# Changing an antibody Fv against a Bacteroidia DUF5606 protein

The target was a DUF5606 domain-containing protein from Bacteroidia.

Target sequence: MLKTILSISGKPGLYKLISQGKNMLIVESISADKKRFPAYGNEKIISLADIAMYTNDAEVPLCNVLDSMKTKENAAVATIDPKKATSEQLREYMAEVLPDFDRDRVHIADIKKLISWYNLLISNGITEFKAETEAEKEEVVAE

Starting heavy and light chains, each numbered sequentially: VH: QVQLQESGPGLVKPSETLSLTCTVSGFSISSSTLHWVRQAPGKGLEWLGVIMFLGLTNYNTPFTSRLTISVDTSKNQFSLKLSSVTAADTAVYYCARRKAQVIRHWGQGTLVTVSS VL: EIVLTQSPDFQSVTPKEKVTITCRASQSVGRELHWYQQKPDQSPKLLIKHASVLSSGIPSRFSGSGSGTDFTLTINSLEAEDAATYYCQQGYTSSLTFGQGTKLEIK

A model of the two together, with the target as the first chain:
């Protein structure tokens, strides 16, 4: 599911992959306006499926963290406001979602971004975060 | 385990096309980002370009007219072609895989000599 | 293009001493600055990711610091096996760049 959800450096929010053209992607803003535009190889384009968060023992895929948030928030937008919450409140929230998160490597900006992304996805009807295919199992293979 | 292995001719004549493959295993090629990097003898690392997931490419500016990077998912291979080579293109060529925002896995490298 | 400039280009060092290598970026790269070690006839090996995060299996005598434009790799108590060339690399854009390298030799 998250493979087709994209973050593009320098652009706010998240984008859905719509189609692929000659050396470009057509993406759609995950927002009320749903604007479509091209994205090119000179932009830093990151699939949310390629993102992980640090814990003290290992890196945890973003899909697991988002699913934990979905469970905590009963699939509603987060009860914490990332723009108004204090650093202490954000870390307390993060500790509930990912109890063993690495407090030295996970910065406040990362927590704010996580919450903003979760809210954006939920608000736009994107509620299934986990990997669904056997091909995706290969990327998560434990040793 | 993740493995990358470069292969191709070790000697290429000037003005011809240098052609290399990177054979991969241990990860899904279709969702992967792969870089090509080279190193002239005794010199530093030079980034050539990237092929991102879904085949999107970006090339280092000096190489945009000569370089093609591609993927063949049925063969688990990435390819590099560099046309119109000169002695300046003599180097060890590496393929390298990006995982979690960082290049973590490098191939062994293959030396390509451009000489008559 | 983001240019990375390392200093020094070369350093001859006595074992057990502290070594500091710097990398300056021509514009901010946030924390997207990574360090690699390369021994003769070997592929580069990731040492430090995201400016300060030690890669798995790397000895704790290695550390990294910095953000924005100024970054430092530190080897605390140099070992003979640390003789190598060290490169910084920015991953802030899809167009990667490497520093020119710093070669360390053991006296």
């Amino acid at each position: 599911m998250l493979k087709t959800i994209l973050s593009i450096s320098g652009k706010p929010g998240l984008y859905k992959l719509i189609s692929q053209g000659k050396n470009m992607l057509i993406v759609e803003s995950i927002s009320a306006d749903k604007k479509r535009f091209p994205a090119y190889g000179n932009e830093k384009i990151i699939s949310l499926a390629d993102i992980a968060m640090y814990t003290n023992d290992a890196e945890v895929p973003l899909c697991n963290v988002l699913d934990s948030m979905k469970t905590k928030e009963n699939a509603a937008v987060a009860t914490i406001d990332p723009k108004k919450a204090t650093s202490e409140q954000l870390r307390e929230y993060m500790a509930e979602v990912l109890p063993d998160f690495d407090r030295d490597r996970v910065h406040i900006a990362d927590i704010k971004k996580l919450i903003s992304w979760y809210n954006l996805l939920i608000s736009n009807g994107i509620t299934e975060f986990k990997a669904e295919t056997e091909a995706e199992k290969e990327e998560v293979v434990a040793e | 385990q993740v493995q990358l292995q470069e292969s191709g001719p070790g000697l290429v004549k000037p003005s011809e096309t240098l052609s290399l493959t990177c054979t991969v295993s241990g990860f899904s090629i279709s969702s992967s980002t792969l870089h090509w990097v080279r190193q002239a003898p005794g010199k530093g690392l030079e980034w050539l370009g990237v092929i991102m997931f879904l085949g999107l490419t970006n090339y280092n500016t000096p190489f945009t007219s000569r370089l093609t990077i591609s993927v063949d998912t049925s063969k688990n291979q990435f390819s590099l072609k560099l046309s119109s080579v000169t002695a300046a293109d003599t180097a060890v060529y590496y393929c390298a895989r990006r995982k979690a925002q960082v290049i973590r896995h490098w191939g062994q490298g293959t030396l390509v000599t451009v000489s008559s | 293009e983001i240019v990375l400039t390392q200093s020094p280009d070369f350093q001859s060092v006595t074992p057990k001493e502290k070594v500091t290598i710097t990398c300056r970026a021509s514009q901010s790269v946030g924390r997207e600055l990574h360090w690699y070690q390369q021994k003769p006839d070997q592929s580069p090996k990731l040492l430090i990711k995201h400016a300060s995060v030690l890669s798995s299996g790397i000895p704790s005598r290695f550390s990294g610091s910095g953000s924005g434009t100024d970054f430092t790799l530190t080897i605390n108590s140099l070992e003979a096996e640390d003789a190598a060339t060290y490169y910084c690399q920015q991953g802030y854009t899809s167009s990667l760049t490497f520093g020119q390298g710093t070669k360390l030799e053991i006296k």

All structures and binding effects came from computer models, not measurements.

## Candidate 1

Light arginine 31 was changed to tyrosine and light valine 53 to alanine. The arginine had hydrogen-bonded to and rested against target His107; the valine had touched target Arg105.

For this candidate, predicted affinity improved. Light Tyr31 still lay against target His107, while light Ala53 contacted both Tyr54 and Arg105 of the target. Heavy Arg97 and Arg104 gained salt bridges to target Glu139 and Glu143. An aromatic ring may have suited the histidine, and alanine may have allowed a closer approach. Both changes were kept.

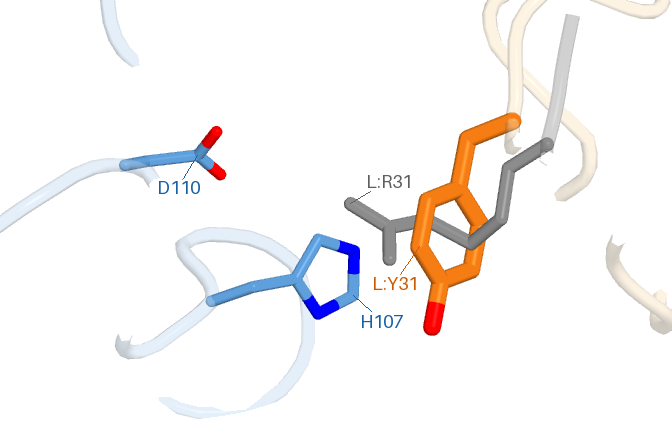
Light arginine 31 (gray) to tyrosine (orange), with target His107 and Asp110 (blue). These views use one predicted model apiece and draw its polar contacts as dashes; a bond that most other predictions lack is treated as absent in the text.

## Candidate 2

This candidate changed heavy glycine 26 to alanine and light tyrosine 31 to asparagine. The glycine had no lasting contact, whereas the tyrosine leaned on target His107.

Its modelled affinity decreased, and it was dropped. Neither new residue held a target contact, suggesting that asparagine was too small to replace the ring.

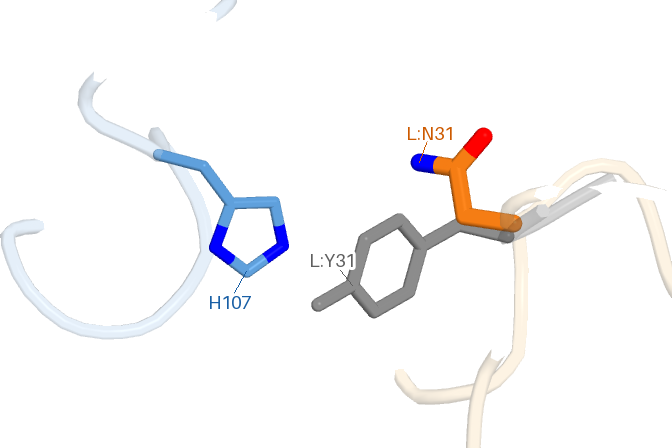
Light tyrosine 31 to asparagine, with target His107.

## Candidate 3

Heavy serine 30, which grazed target Lys3, was changed to arginine, and heavy methionine 52, which lay against target Gly41, to aspartate.

The variant was predicted to bind about equally and was not kept. Heavy Arg30 only grazed the same lysine, and heavy Asp52 found no stable partner, so the methionine's contact probably mattered little.

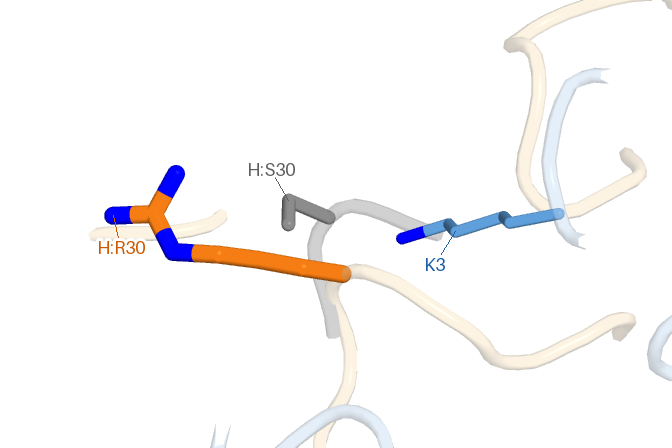
Heavy serine 30 to arginine, with target Lys3.

## Candidate 4

Next came heavy phenylalanine 27 to arginine and heavy glutamine 101 to tyrosine. The old residues had touched target Glu139 and Ile46, respectively.

Versus the best design so far, the pair bound worse in the model. Heavy Tyr101 added contacts with target Lys44 and the Ile45 backbone, but heavy Arg27 merely brushed target Ala135. Target Asp50 lost its bonds to heavy Arg98 and the heavy Ala100 backbone, perhaps because the bulky ring displaced the loop.

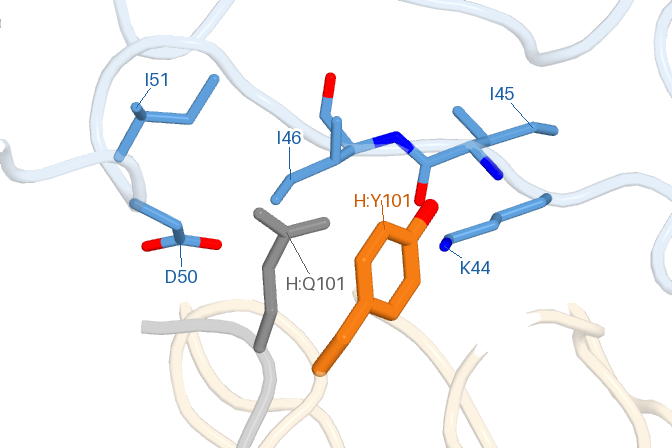
Heavy glutamine 101 to tyrosine, with target Lys44, Ile45, Ile46 and Asp50.

## Candidate 5

Heavy phenylalanine 27, resting on target Glu139, was changed to leucine, and heavy glycine 55, skimming target Asn23, to glutamate.

Computed affinity declined sharply. Heavy Leu27 had no lasting contact, heavy Glu55 only brushed target Gln20 and Asn23, and heavy Arg97 lost its salt bridge. Glycine permits backbone shapes that glutamate disfavors, which may have mattered, although neither change was tested alone.

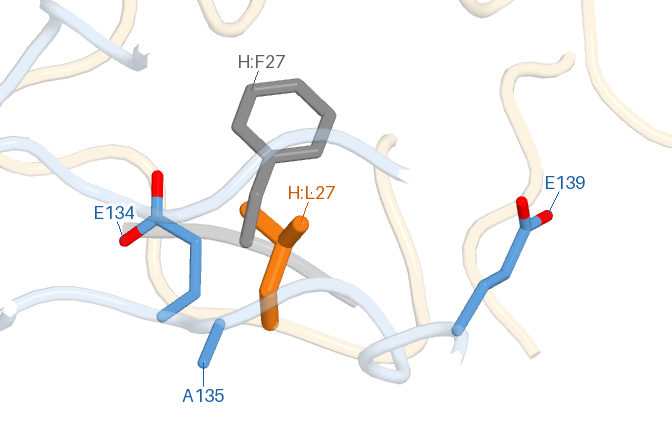
Heavy phenylalanine 27 to leucine, with target Glu134, Ala135 and Glu139.

## Candidate 6

The changes were heavy phenylalanine 53 to tyrosine and heavy arginine 104 to aspartate. The phenylalanine had lightly touched target Leu6, and the arginine had paired with target Glu143.

The candidate's predicted affinity decreased greatly. It could not be placed reliably on the target, so no contacts could explain the result. A hydroxyl near a hydrophobic surface, or a negative charge near acidic residues, might have been costly.

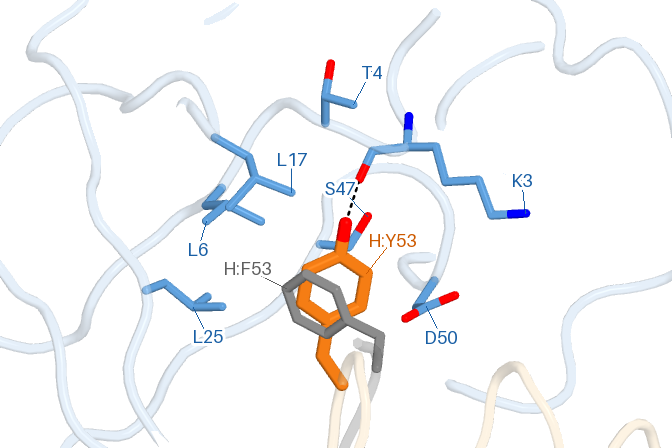
Heavy phenylalanine 53 to tyrosine, with target Leu6, Leu17, Leu25 and Ser47.

## Candidate 7

Heavy asparagine 58 was changed to serine and light serine 94 to asparagine. Both old residues had contacted target Gly41 and Asn42, the serine hydrogen-bonding to the glycine's backbone.

This variant was expected to bind worse. Light Asn94 bonded to the backbone of target Gly41 and Glu43 and touched Lys44, but heavy Ser58 scarcely reached its neighbors. Lost packing may have outweighed the extra hydrogen bond. Candidate 1 remained the best design so far.

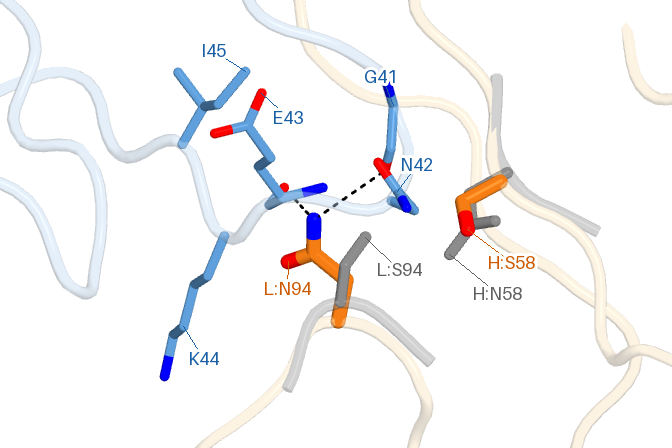
Light serine 94 to asparagine and heavy asparagine 58 to serine, with target Gly41 through Ile45.

## Candidate 8

Heavy serine 31 was changed to phenylalanine and light serine 94 to alanine. The former had grazed target Lys3; the latter had bonded to target Gly41 and touched Asn42.

Against the best design so far, the pair was predicted to bind better. Heavy Phe31 settled against target Lys3, and light Ala94 against target Asn42 and Glu43. The ring may have covered the lysine's hydrocarbon stem, while alanine left no hydroxyl to bury. The salt bridges to target Glu139 and Glu143 disappeared, suggesting they were dispensable. Both changes were carried forward.

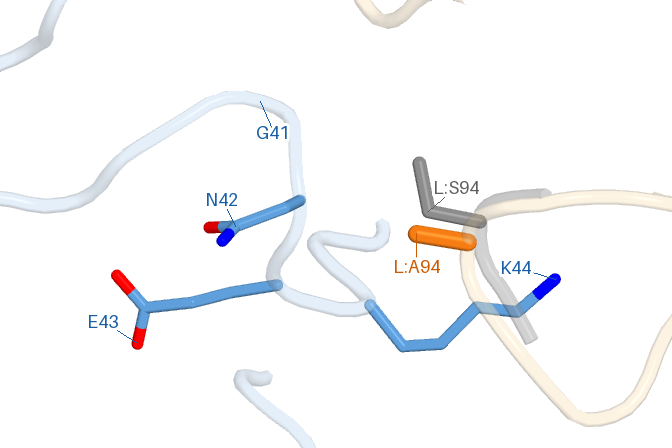
Light serine 94 to alanine, with target Gly41 through Lys44.

## Candidate 9

This candidate changed heavy phenylalanine 53 to glutamine and heavy threonine 57 to asparagine. The ring had lain against target Leu6 and Ser47; the threonine had hydrogen-bonded to target Asn23 through both backbone and side chain.

Modelled affinity declined steeply. Heavy Gln53 bonded instead to the target Lys3 backbone, and heavy Asn57 kept only the backbone bond. One polar contact probably could not replace both hydrophobic packing and the threonine's hydroxyl.

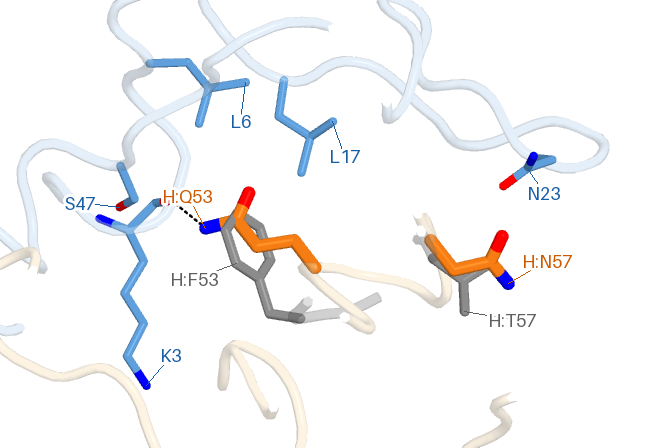
Heavy phenylalanine 53 to glutamine and threonine 57 to asparagine, with target Lys3, Leu6, Asn23 and Ser47.

## Candidate 10

Heavy asparagine 58 and light lysine 49 were each changed to tyrosine. The asparagine had touched target Gly41 and Asn42. The lysine, a framework residue, had rested on target Tyr54 and formed a salt bridge with Glu59.

The variant's computed affinity decreased greatly. Both tyrosines kept the same partners, but light Tyr49 replaced the salt bridge with a hydrogen bond and packing. Lost charge pairing or crowding by either ring may have been responsible. Candidate 8 stayed in place.

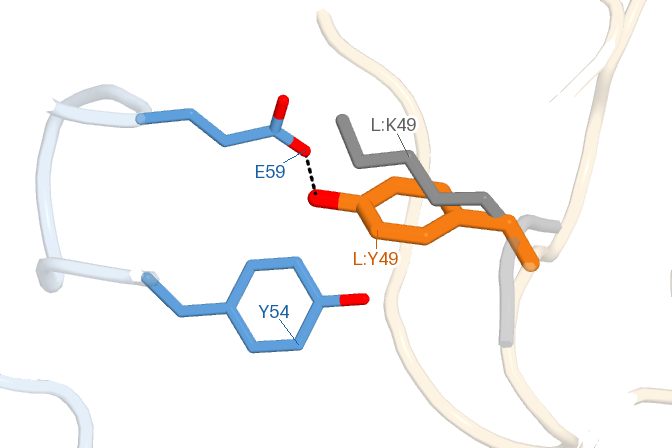
Light lysine 49 to tyrosine, with target Tyr54 and Glu59.

## Candidate 11

Heavy serine 28, which had no stable contact, was changed to glycine, and heavy alanine 100, whose backbone bonded to target Asp50, to tyrosine.

This candidate was predicted to bind better. Heavy Tyr100 kept the backbone bond and spread across target Asp50, Ile51, Ala52 and Pro61, while heavy Gly28 just brushed target Glu139. Covering that largely nonpolar patch plausibly helped, though the glycine may also have contributed. Both changes were kept.

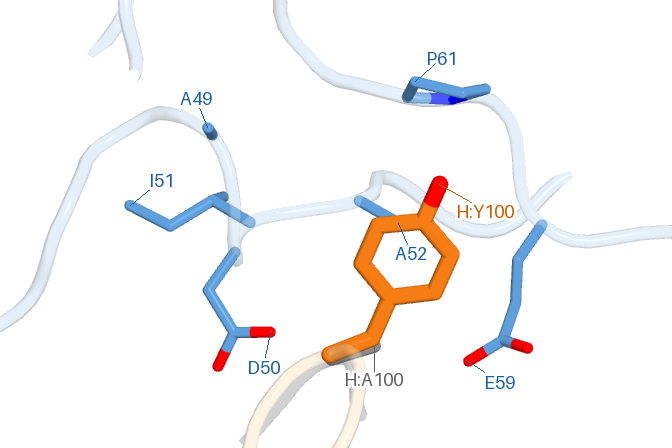
Heavy alanine 100 to tyrosine, with target Asp50, Ile51, Ala52 and Pro61.

## Candidate 12

Next came heavy tyrosine 100 to alanine and light serine 52 to arginine. The tyrosine had covered the patch around target Ile51, and the serine had bonded to target Arg105 through backbone and side chain.

Versus the best design so far, the pair bound far worse in the model. Heavy Ala100 retained only its backbone bond, and light Arg52 hardly touched target Asp104 and Arg105. Uncovering the patch and bringing two arginines together could both have hurt.

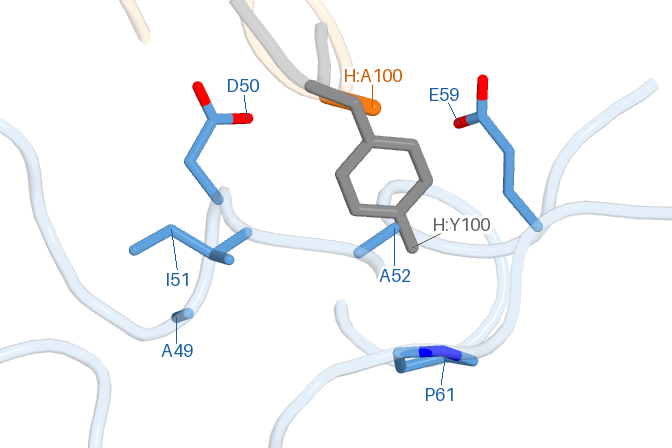
Heavy tyrosine 100 to alanine, with target Asp50, Ile51, Ala52 and Pro61.

## Candidate 13

Heavy phenylalanine 27, now only grazing target Glu139, was changed to glutamine, and heavy arginine 104, now paired with target Glu59, to asparagine.

Predicted affinity held steady, and neither change was kept. Heavy Gln27 grazed the same glutamate, and heavy Asn104 had no lasting partner. Neither the ring nor this salt bridge appeared essential.

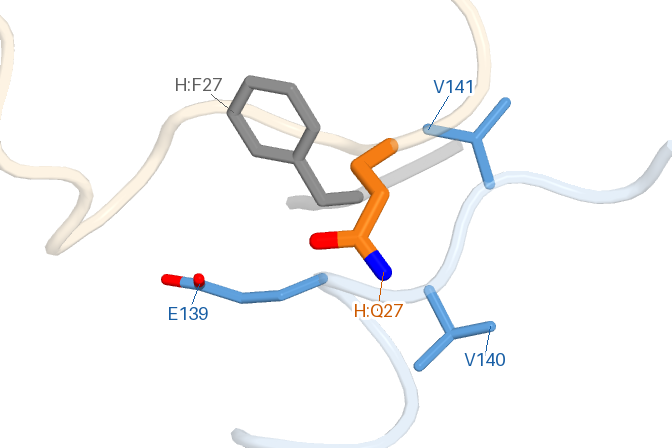
Heavy phenylalanine 27 to glutamine, with target Glu139, Val140 and Val141.

## Candidate 14

Heavy arginine 98 was changed to asparagine and light serine 52 to glutamine. The arginine had paired with target Asp50 while sitting near target Lys44; the serine had bonded to target Arg105.

Modelled affinity was maintained, and the changes were not adopted. Heavy Asn98 made no stable contact, while light Gln52 kept the backbone bond. Relief from the lysine's repulsion may have offset the lost salt bridge.

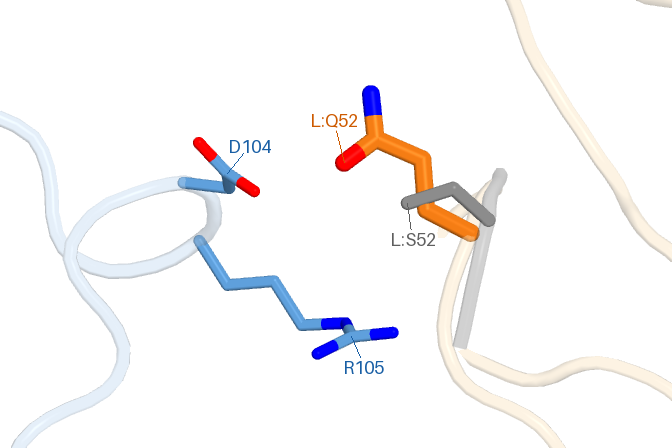
Light serine 52 to glutamine, with target Asp104 and Arg105.

## What the predictions favored

Candidate 11 was best overall, with far better predicted binding than the start. It carried heavy Gly28, Phe31 and Tyr100, and light Tyr31, Ala53 and Ala94.

Final sequences: VH: QVQLQESGPGLVKPSETLSLTCTVSGFGISFSTLHWVRQAPGKGLEWLGVIMFLGLTNYNTPFTSRLTISVDTSKNQFSLKLSSVTAADTAVYYCARRKYQVIRHWGQGTLVTVSS VL: EIVLTQSPDFQSVTPKEKVTITCRASQSVGYELHWYQQKPDQSPKLLIKHASALSSGIPSRFSGSGSGTDFTLTINSLEAEDAATYYCQQGYTASLTFGQGTKLEIK

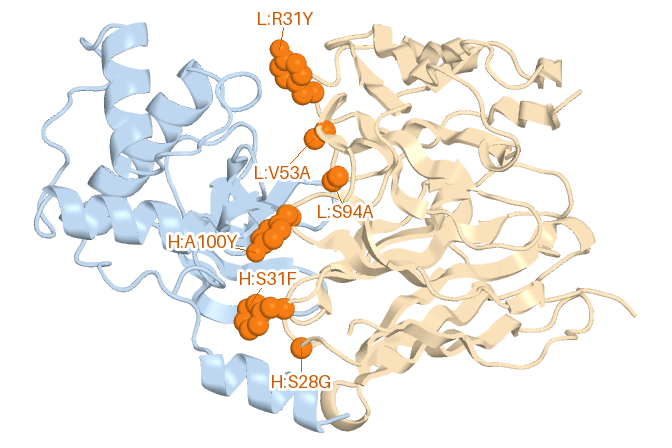
The final complex, with the target pale blue, the binder pale orange and changed side chains as orange spheres.

Because changes came in pairs, individual preferences remained inferences. The predictions favored aromatic rings at heavy 100 over target Ile51, Ala52 and Pro61, at heavy 31 against target Lys3, and at light 31 against target His107. Phenylalanine suited heavy 53, among target Leu6, Leu25 and Ile45, while small alanines suited light 53 and 94.

The favored polar contacts joined heavy Thr57 to target Asn23, heavy Gln101 and the heavy Tyr100 backbone to target Asp50, light Lys49 to target Glu59, and the light Ser52 backbone to target Arg105. Salt bridges from heavy Arg98 and Arg104 appeared optional.

The predictions argued against polar groups at heavy 53, acids at heavy 55 or 104, arginine at light 52, tyrosine at heavy 101 or light 49, and either shrinking or enlarging heavy Asn58.